# Fitting a nanobody to an acidic loop on an archaeal Lrp/AsnC regulator

A surface crowded with carboxylates is costly to bind: each acid that leaves water needs a new partner, as does any backbone carbonyl buried beside it. This site, on an archaeal Lrp/AsnC family transcriptional regulator, posed that problem to a nanobody (VHH) of 121 residues. All structures and outcomes here were computed by structure prediction, and no binding was measured.

Target sequence: MITAYFLCKARQGKLKIAANSLREHEELEDVNETLGNYDIICKGVFEDMDDLKTFIQNKLQITDGIKDTETLMVIG

Starting binder: QVQLVESGGGLVQAGGSLRLSCAASGFTFTILKTHWYRQAPGKEREWVAAIYSRSGKTHYADSVKGRFTISRDNAKNTVYLQMNSLKPEDTAVYYCNVLVLTRDYYQVYYWGQGTQVTVSA

Computed backbone of the complex, before any changes:
């Protein structure tokens, strides 16, 4: 099992849409809007690296209102 | 808004089986995923299993793989934990935990009150 945090930037004017769209993904939890260099932080748990990569490519990065993402894998 | 009721616990001999149920009820909600946790006296709560509502994907802690099976009945809003080949080490209070998506797009965790499982040698 792999735990990861995702730091997301929303497209201009799309913060609420992006946050709500992320909250629809069952893989994600603790979806919070933030102040700072990133607009949203959230957490997910994945079976392995292939599962994580598939989620990033097929769900996270194509989520409505999301401009950019950065992934932080938890190592301990 | 959401109420969870665990049931199916009890006393069983080692090698026996039990099926736990977690029934969800309440106001309008969507369940995204369901977990089972357990806590033995004097120990930290530990994660046991999970089922994702949309994909049906399941995950298990290493200590229960091959012995426990999580499943769901969406018509009844109920998740089950089938526990086979029970060991005294499985003795604990078992809790269900659900992540709910509200109509207002909040993700909220709900916990059940727990059901006791006791496995005698």
């Amino acid at each position: 099992m792999i735990t990861a945090y995702f730091l997301c930037k929303a497209r201009q004017g799309k913060l609420k849409i992006a946050a709500n769209s992320l909250r629809e993904h069952e893989e994600l939890e603790d979806v919070n809007e933030t102040l700072g260099n990133y607009d949203i932080i959230c957490k997910g748990v994945f079976e392995d690296m292939d599962d994580l990569k598939t989620f990033i490519q097929n769900k996270l990065q194509i989520t409505d209102g999301i401009k950019d993402t950065e992934t932080l894998m938890v190592i301990g | 808004q959401v109420q969870l009721v665990e049931s199916g616990g009890g006393l069983v001999q080692a090698g026996g089986s039990l099926r736990l149920s977690c029934a969800a009820s309440g106001f309008t909600f969507t369940i995204l995923k369901t977990h089972w946790y357990r806590q033995a006296p004097g120990k930290e709560r530990e994660w046991v299993a999970a089922i994702y509502s949309r994909s049906g994907k399941t995950h298990y802690a290493d200590s229960v793989k091959g012995r426990f099976t999580i499943s769901r009945d969406n018509a009844k809003n109920t998740v089950y934990l089938q526990m086979n080949s029970l060991k005294p080490e499985d003795t604990a209070v078992y809790y269900c935990n659900v992540l709910v998506l509200t109509r207002d797009y909040y993700q909220v965790y709900y916990w059940g009150q727990g059901t006791q499982v006791t496995v005698s040698a």

Numbering runs sequentially along each chain, without an antibody numbering scheme. The site centred on a target loop carrying Glu26, Glu27 and Glu29, next to a helix bearing Asn20, Arg23 and Glu24. The binder's CDR1 and CDR2 converged on Glu26, while CDR3 reached from the helix to Glu29. A script chose the edits, applying each set to the running best, initially the starting binder.

## 1. Tyr52Asp + Tyr109Met

Tyr52Asp + Tyr109Met appeared, in the model, to compromise binding severely. The candidate had no reliable pose. In CDR2, Tyr52 had packed against target Glu26 and Glu27 and hydrogen-bonded to the Val45 backbone; in CDR3, Tyr109 had hydrogen-bonded to Glu29. Aspartate among those glutamates may have been repelled, though neither edit was isolated.

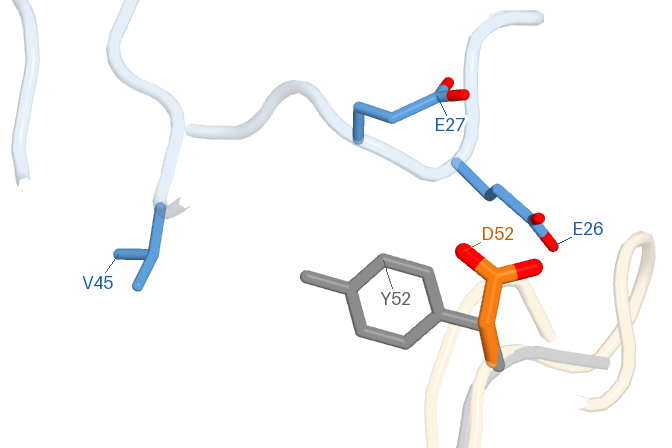
Tyr52Asp laid onto the earlier pose near Glu26, Glu27 and Val45, with the old side chain gray, the new one orange and target residues blue. Dashes in these pictures mark polar contacts in a single prediction; the text follows the consensus of the predictions, so the two can differ.

## 2. Tyr52Phe + Ser53Trp + Tyr105Arg

My read on Tyr52Phe + Ser53Trp + Tyr105Arg was a probable loss in predicted affinity. Phe52 kept its packing but lost the bond to target Val45, and Trp53 retained the backbone bond to Glu26. In CDR3, Arg105 replaced tyrosine's hydrogen bond to Glu24 with a salt bridge and bonded to the Asn20 backbone. Elsewhere, binder Trp47 gained packing on Met1, while Leu32, Arg54 and Leu101 each lost some. Adding a salt bridge was evidently not enough.

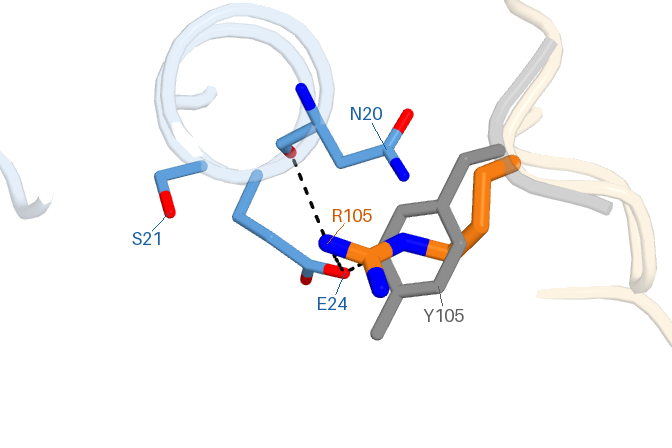
Tyr105Arg beside target Asn20, Ser21 and Glu24.

## 3. Ser53Gly + Tyr105Asp

The Ser53Gly + Tyr105Asp variant showed greatly reduced predicted binding. Its placement was uncertain. Ser53 had bonded to target Glu26 through its backbone, which glycine could also do, albeit with more flexibility. Asp105 substituted an acid for a ring that had lain against Asn20 and Glu24, making repulsion plausible.

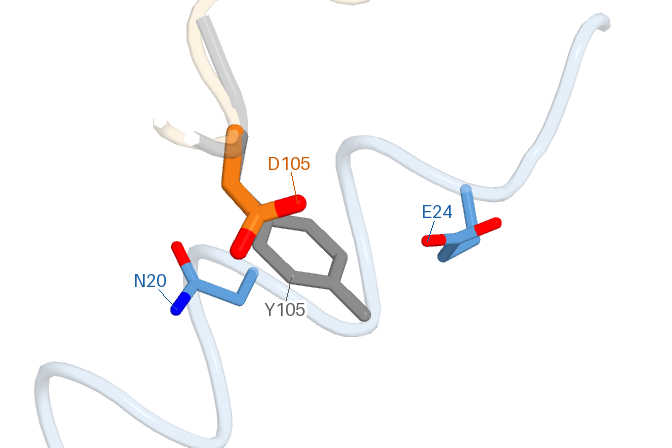
Tyr105Asp with target Asn20 and Glu24.

## 4. Arg54His + Tyr105Thr

The complex bearing Arg54His + Tyr105Thr was predicted to be far looser than with the running best. No dependable pose emerged. Arg54, in CDR2, had formed a salt bridge with target Glu24, to which Tyr105 had hydrogen-bonded. Shortening both together may have left that side of the helix unsupported.

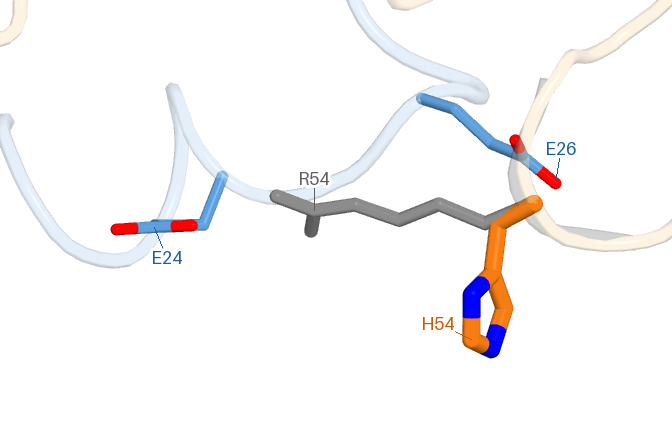
Arg54His overlaid on the earlier pose, with target Glu24 and Glu26.

## 5. Leu32Phe + Tyr109Val

With Leu32Phe + Tyr109Val, the binder was expected to grip much more loosely than the running best. The model could not place it convincingly. Leu32, in CDR1, had packed on target Glu26, where a rigid ring might crowd the loop. Valine, meanwhile, could not reproduce Tyr109's hydrogen bond to Glu29. Their separate effects remained unknown.

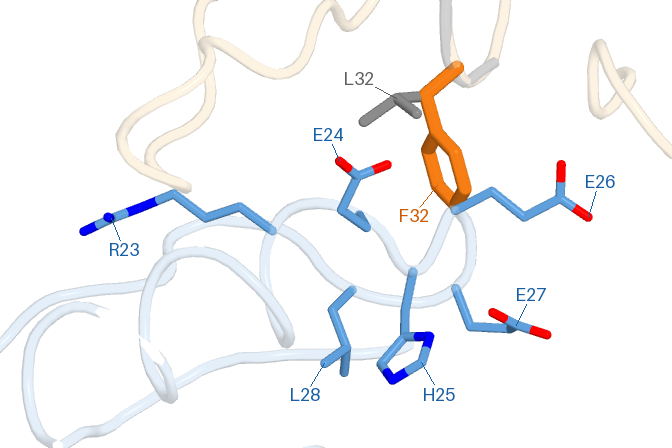
Leu32Phe on the earlier pose, beside target Arg23 through Leu28.

## 6. Leu32Tyr + Tyr52Trp + Lys57Phe + Tyr105Asp

Leu32Tyr + Tyr52Trp + Lys57Phe + Tyr105Asp strongly disfavored binding in the prediction. The binding mode was unresolved. These edits enlarged side chains that had packed on target Glu26, removed the CDR2 lysine paired with Asp51, and introduced an acid near Glu24. Crowding and poorer charge matching were both possible causes.

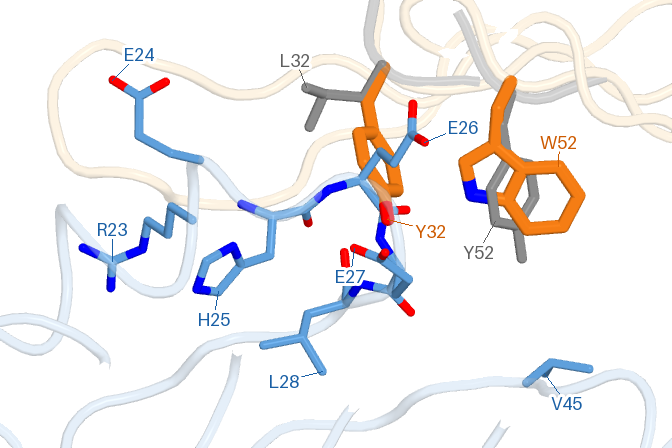
Tyr52Trp and Leu32Tyr superposed on the earlier pose, with target Arg23 through Leu28 and Val45.

## 7. Leu99Asp + Gln107Ile

In the calculation, Leu99Asp + Gln107Ile appeared to weaken binding drastically. It yielded no trustworthy pose. Within CDR3, Leu99 had only grazed target Leu28 and Glu29, while Gln107 had hydrogen-bonded to the Arg23 and Leu28 backbones. Isoleucine could not supply those bonds, and aspartate may have been unwelcome so close to Glu29.

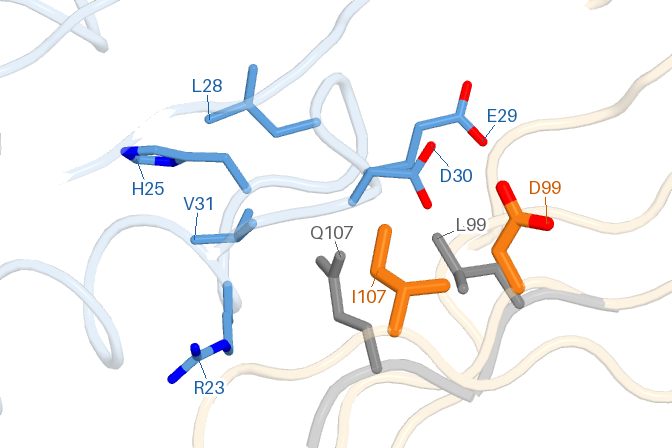
Gln107Ile and Leu99Asp laid onto the earlier pose, near target Arg23, Leu28 and Glu29.

## 8. Leu32Asn + Lys33Arg + Tyr105Thr + Tyr109His

I read Leu32Asn + Lys33Arg + Tyr105Thr + Tyr109His as a probable large loss in modelled affinity. The docking was too uncertain to assign contacts. Lys33, in CDR1, had bonded to the target's Glu26 backbone and paired with Glu29. Arginine preserved that charge, but the other edits reduced the nonpolar surface available to Glu26, the helix and Glu29, a possible explanation.

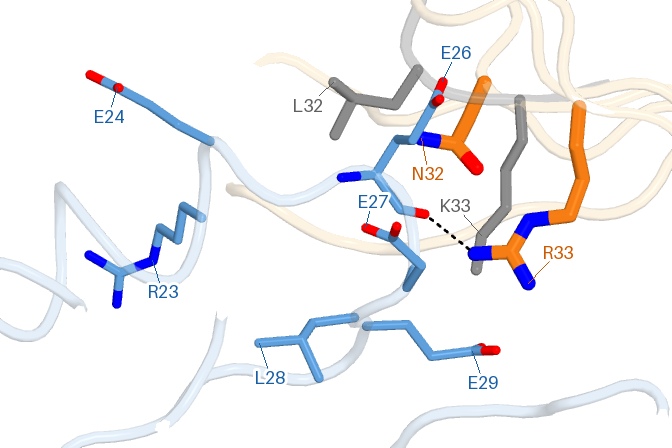
Lys33Arg and Leu32Asn with target Arg23, Glu24 and Glu26 through Glu29.

## 9. Lys33Arg + Arg54Ser + Gln107Glu

The Lys33Arg + Arg54Ser + Gln107Glu variant showed sharply reduced computed binding. No credible pose was found. Serine removed the charge facing target Glu24. Glutamate kept Gln107's shape but replaced its hydrogen-bond donor with an acid, probably a poor match for backbone carbonyls and nearby Glu29.

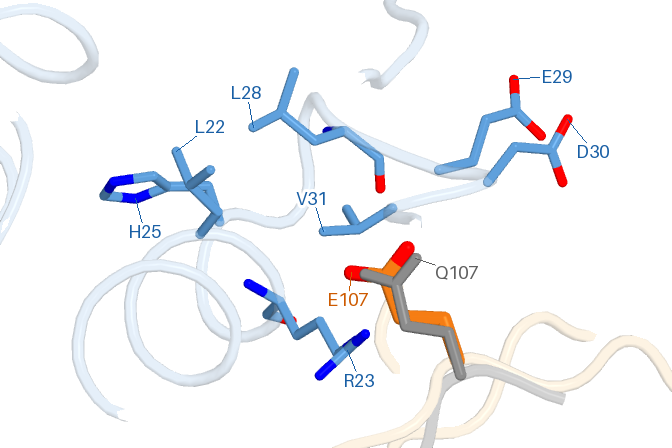
Gln107Glu overlaid on the earlier pose, among target Arg23, Leu28, Glu29 and their neighbours.

## 10. Ile31Arg + Tyr105Gly

The complex bearing Ile31Arg + Tyr105Gly was likely looser than with the running best, by the model's estimate. Binder position 31, in CDR1, made no persistent contact as either residue. Gly105 merely brushed target Asn20 and Arg23, losing tyrosine's packing and its bond to Glu24. That was the visible cost, although an indirect effect of Arg31 could not be excluded.

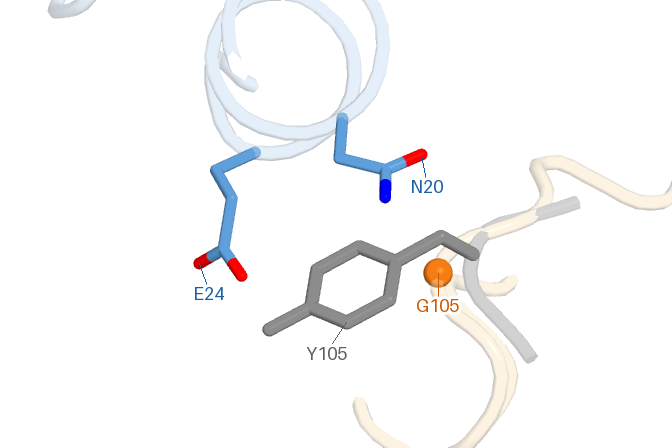
Tyr105Gly beside target Asn20 and Glu24.

## 11. Leu32Ile + Leu101Phe + Tyr105Phe + Tyr109Phe

Given Leu32Ile + Leu101Phe + Tyr105Phe + Tyr109Phe, the binder was predicted to hold on far more weakly. These conservative-looking edits left it without a settled pose. They removed the hydroxyls serving target Glu24 and Glu29, changed the branching against Glu26, and enlarged CDR3's Leu101, which had packed on Arg23 and Glu24. Preserving hydrophobicity may not have preserved fit.

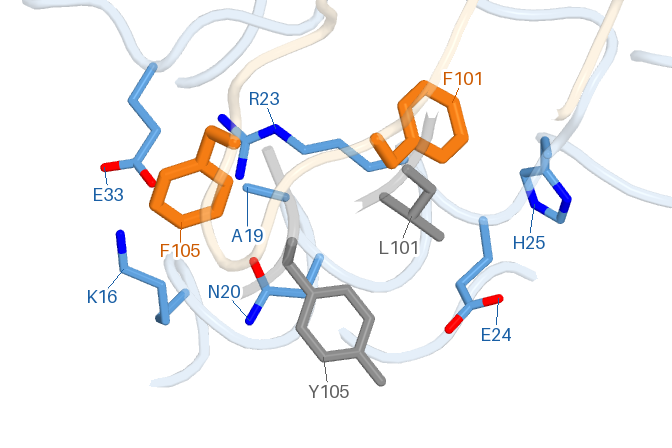
Tyr105Phe and Leu101Phe on the earlier pose, with target Asn20, Arg23, Glu24 and surrounding residues.

## 12. Tyr52Asn + Arg54Asn + Tyr105Asp

Tyr52Asn + Arg54Asn + Tyr105Asp heavily disfavored modelled binding. Its new contacts could not be read reliably. The rings that had covered target Glu26, Glu27 and the helix were gone, and Glu24's surroundings lost a positive charge while gaining a negative one. No single edit could be blamed.

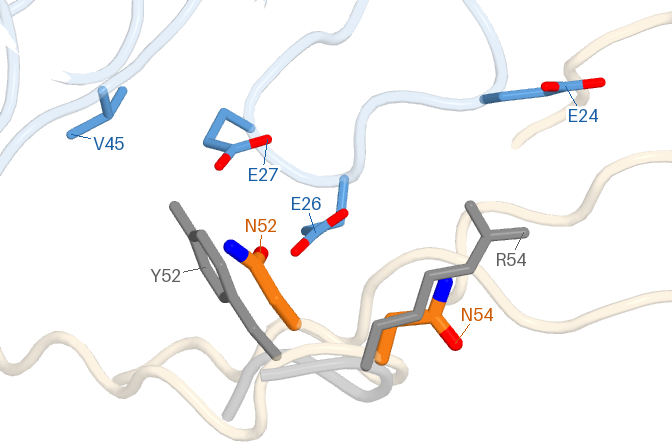
Tyr52Asn and Arg54Asn with target Glu24, Glu26, Glu27 and Val45.

## 13. Lys33Arg + Tyr52Phe

According to the model, Lys33Arg + Tyr52Phe appeared to boost binding. Arg33 kept the salt bridge to target Glu29 and the Glu26 backbone bond, and also reached the Leu28 backbone. Phe52 still packed on Glu26 but gave up Glu27 and Val45. Arginine's broad, donor-rich guanidinium plausibly suited the loop, though the credit belonged to the pair. Both edits had appeared in lower-ranked combinations; together, they became the running best.

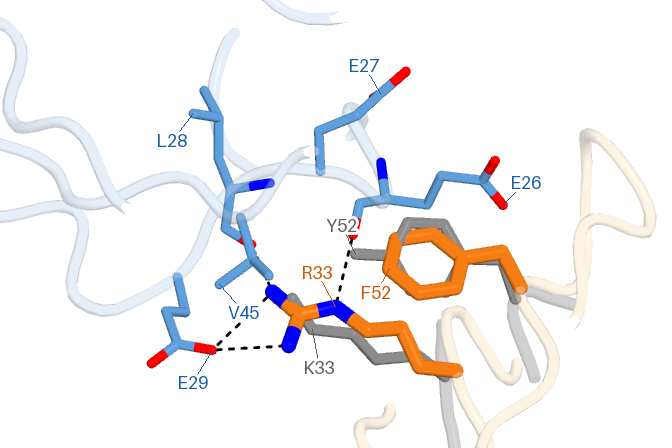
Lys33Arg and Tyr52Phe with target Glu26 through Glu29 and Val45.

## 14. Arg33Ser + Lys57Ser

My reading of Arg33Ser + Lys57Ser was a probable steep fall in predicted affinity. The candidate had no well-defined pose. Short, neutral serines could not replace the salt bridges to target Glu29 and Asp51, and Ser33 presumably could not span the loop's carbonyls. The running best retained both basic residues.

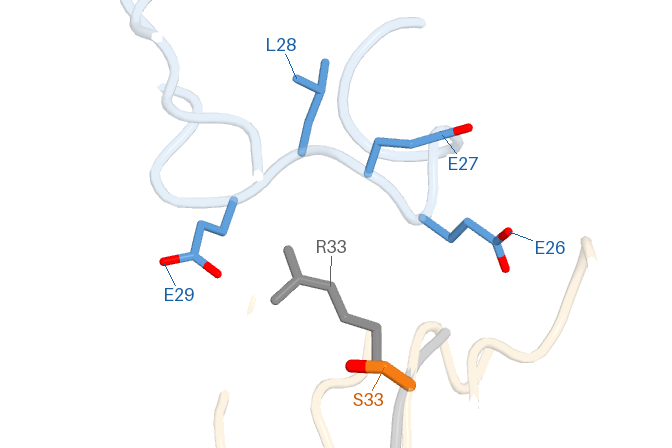
Arg33Ser laid onto the earlier pose, beside target Glu26 through Glu29.

## 15. Phe29Gly + Leu99Phe + Val100Ala + Gln107Tyr

The Phe29Gly + Leu99Phe + Val100Ala + Gln107Tyr variant showed improved predicted binding. Phe99 packed on target Glu29, which leucine had only grazed. Tyr107 gave up glutamine's backbone bonds but packed across Arg23, Glu29 and Val31. Arg33 gained a bond to the Glu27 backbone, while Tyr109 lost its bond to Glu29. Binder positions 29 and 100 made no steady contact before or after. Broader aromatic packing may have outweighed the lost bonds, and all four edits were carried forward.

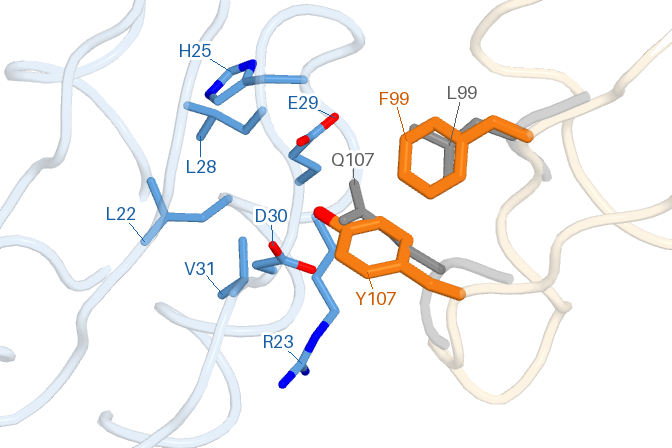
Gln107Tyr and Leu99Phe with target Arg23, Glu29, Val31 and their neighbours.

## 16. Arg54Asn + Val108Ile + Tyr109His

The complex bearing Arg54Asn + Val108Ile + Tyr109His was predicted to be tighter than with the running best. By then, Arg54 no longer paired with target Glu24. Asn54 kept its backbone bond to Glu26 but lost the packing there. CDR3 positions 108 and 109 had no lasting contact before or after, so the contacts did not explain the gain. All three edits were kept.

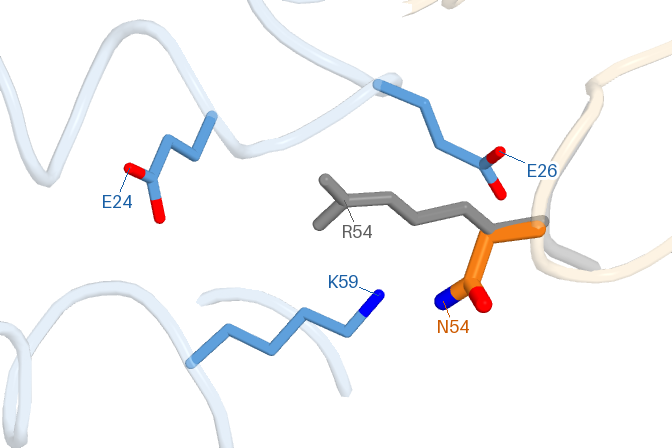
Arg54Asn with target Glu24, Glu26 and Lys59.

## What this target wants

Candidate 16 was the overall best, combining the edits of candidates 13, 15 and 16. It ranked far above the starting binder, with a confidently predicted interface.

Final binder: QVQLVESGGGLVQAGGSLRLSCAASGFTGTILRTHWYRQAPGKEREWVAAIFSNSGKTHYADSVKGRFTISRDNAKNTVYLQMNSLKPEDTAVYYCNVFALTRDYYYIHYWGQGTQVTVSA

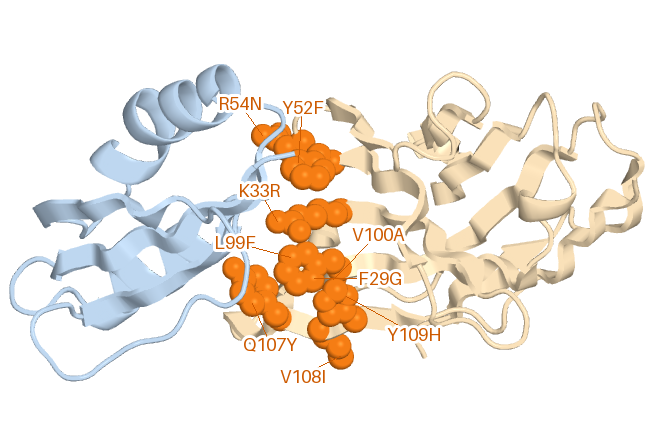
The final complex, with the target pale blue, the binder pale orange and side chains differing from the start as orange spheres.

The predictions favor a binder that surrounds target Glu26, using Leu32 and Phe52 for packing, the backbone of positions 53 to 55 for hydrogen bonds, and Ser55 for a further polar contact. They favor positive charge in specific places: Arg33 against Glu29 and the loop backbone, and Lys57 against Asp51. Position 54 did not need its charge in the final setting.

In CDR3, they favor aromatic rings at 99 and 107 over the target's Glu29 region, with Leu101 and Tyr105 covering the helix. Every candidate that replaced Tyr105 ranked lower, as did every one that replaced Leu32 or Lys57. Binder Trp47 and His59 completed the interface by packing on target Met1.

The predictions argue against adding acids at 52, 99, 105 or 107, shrinking 52 or 105, and removing the charges at 33 and 57 together. Because every candidate combined edits, these preferences remain inferences about individual positions.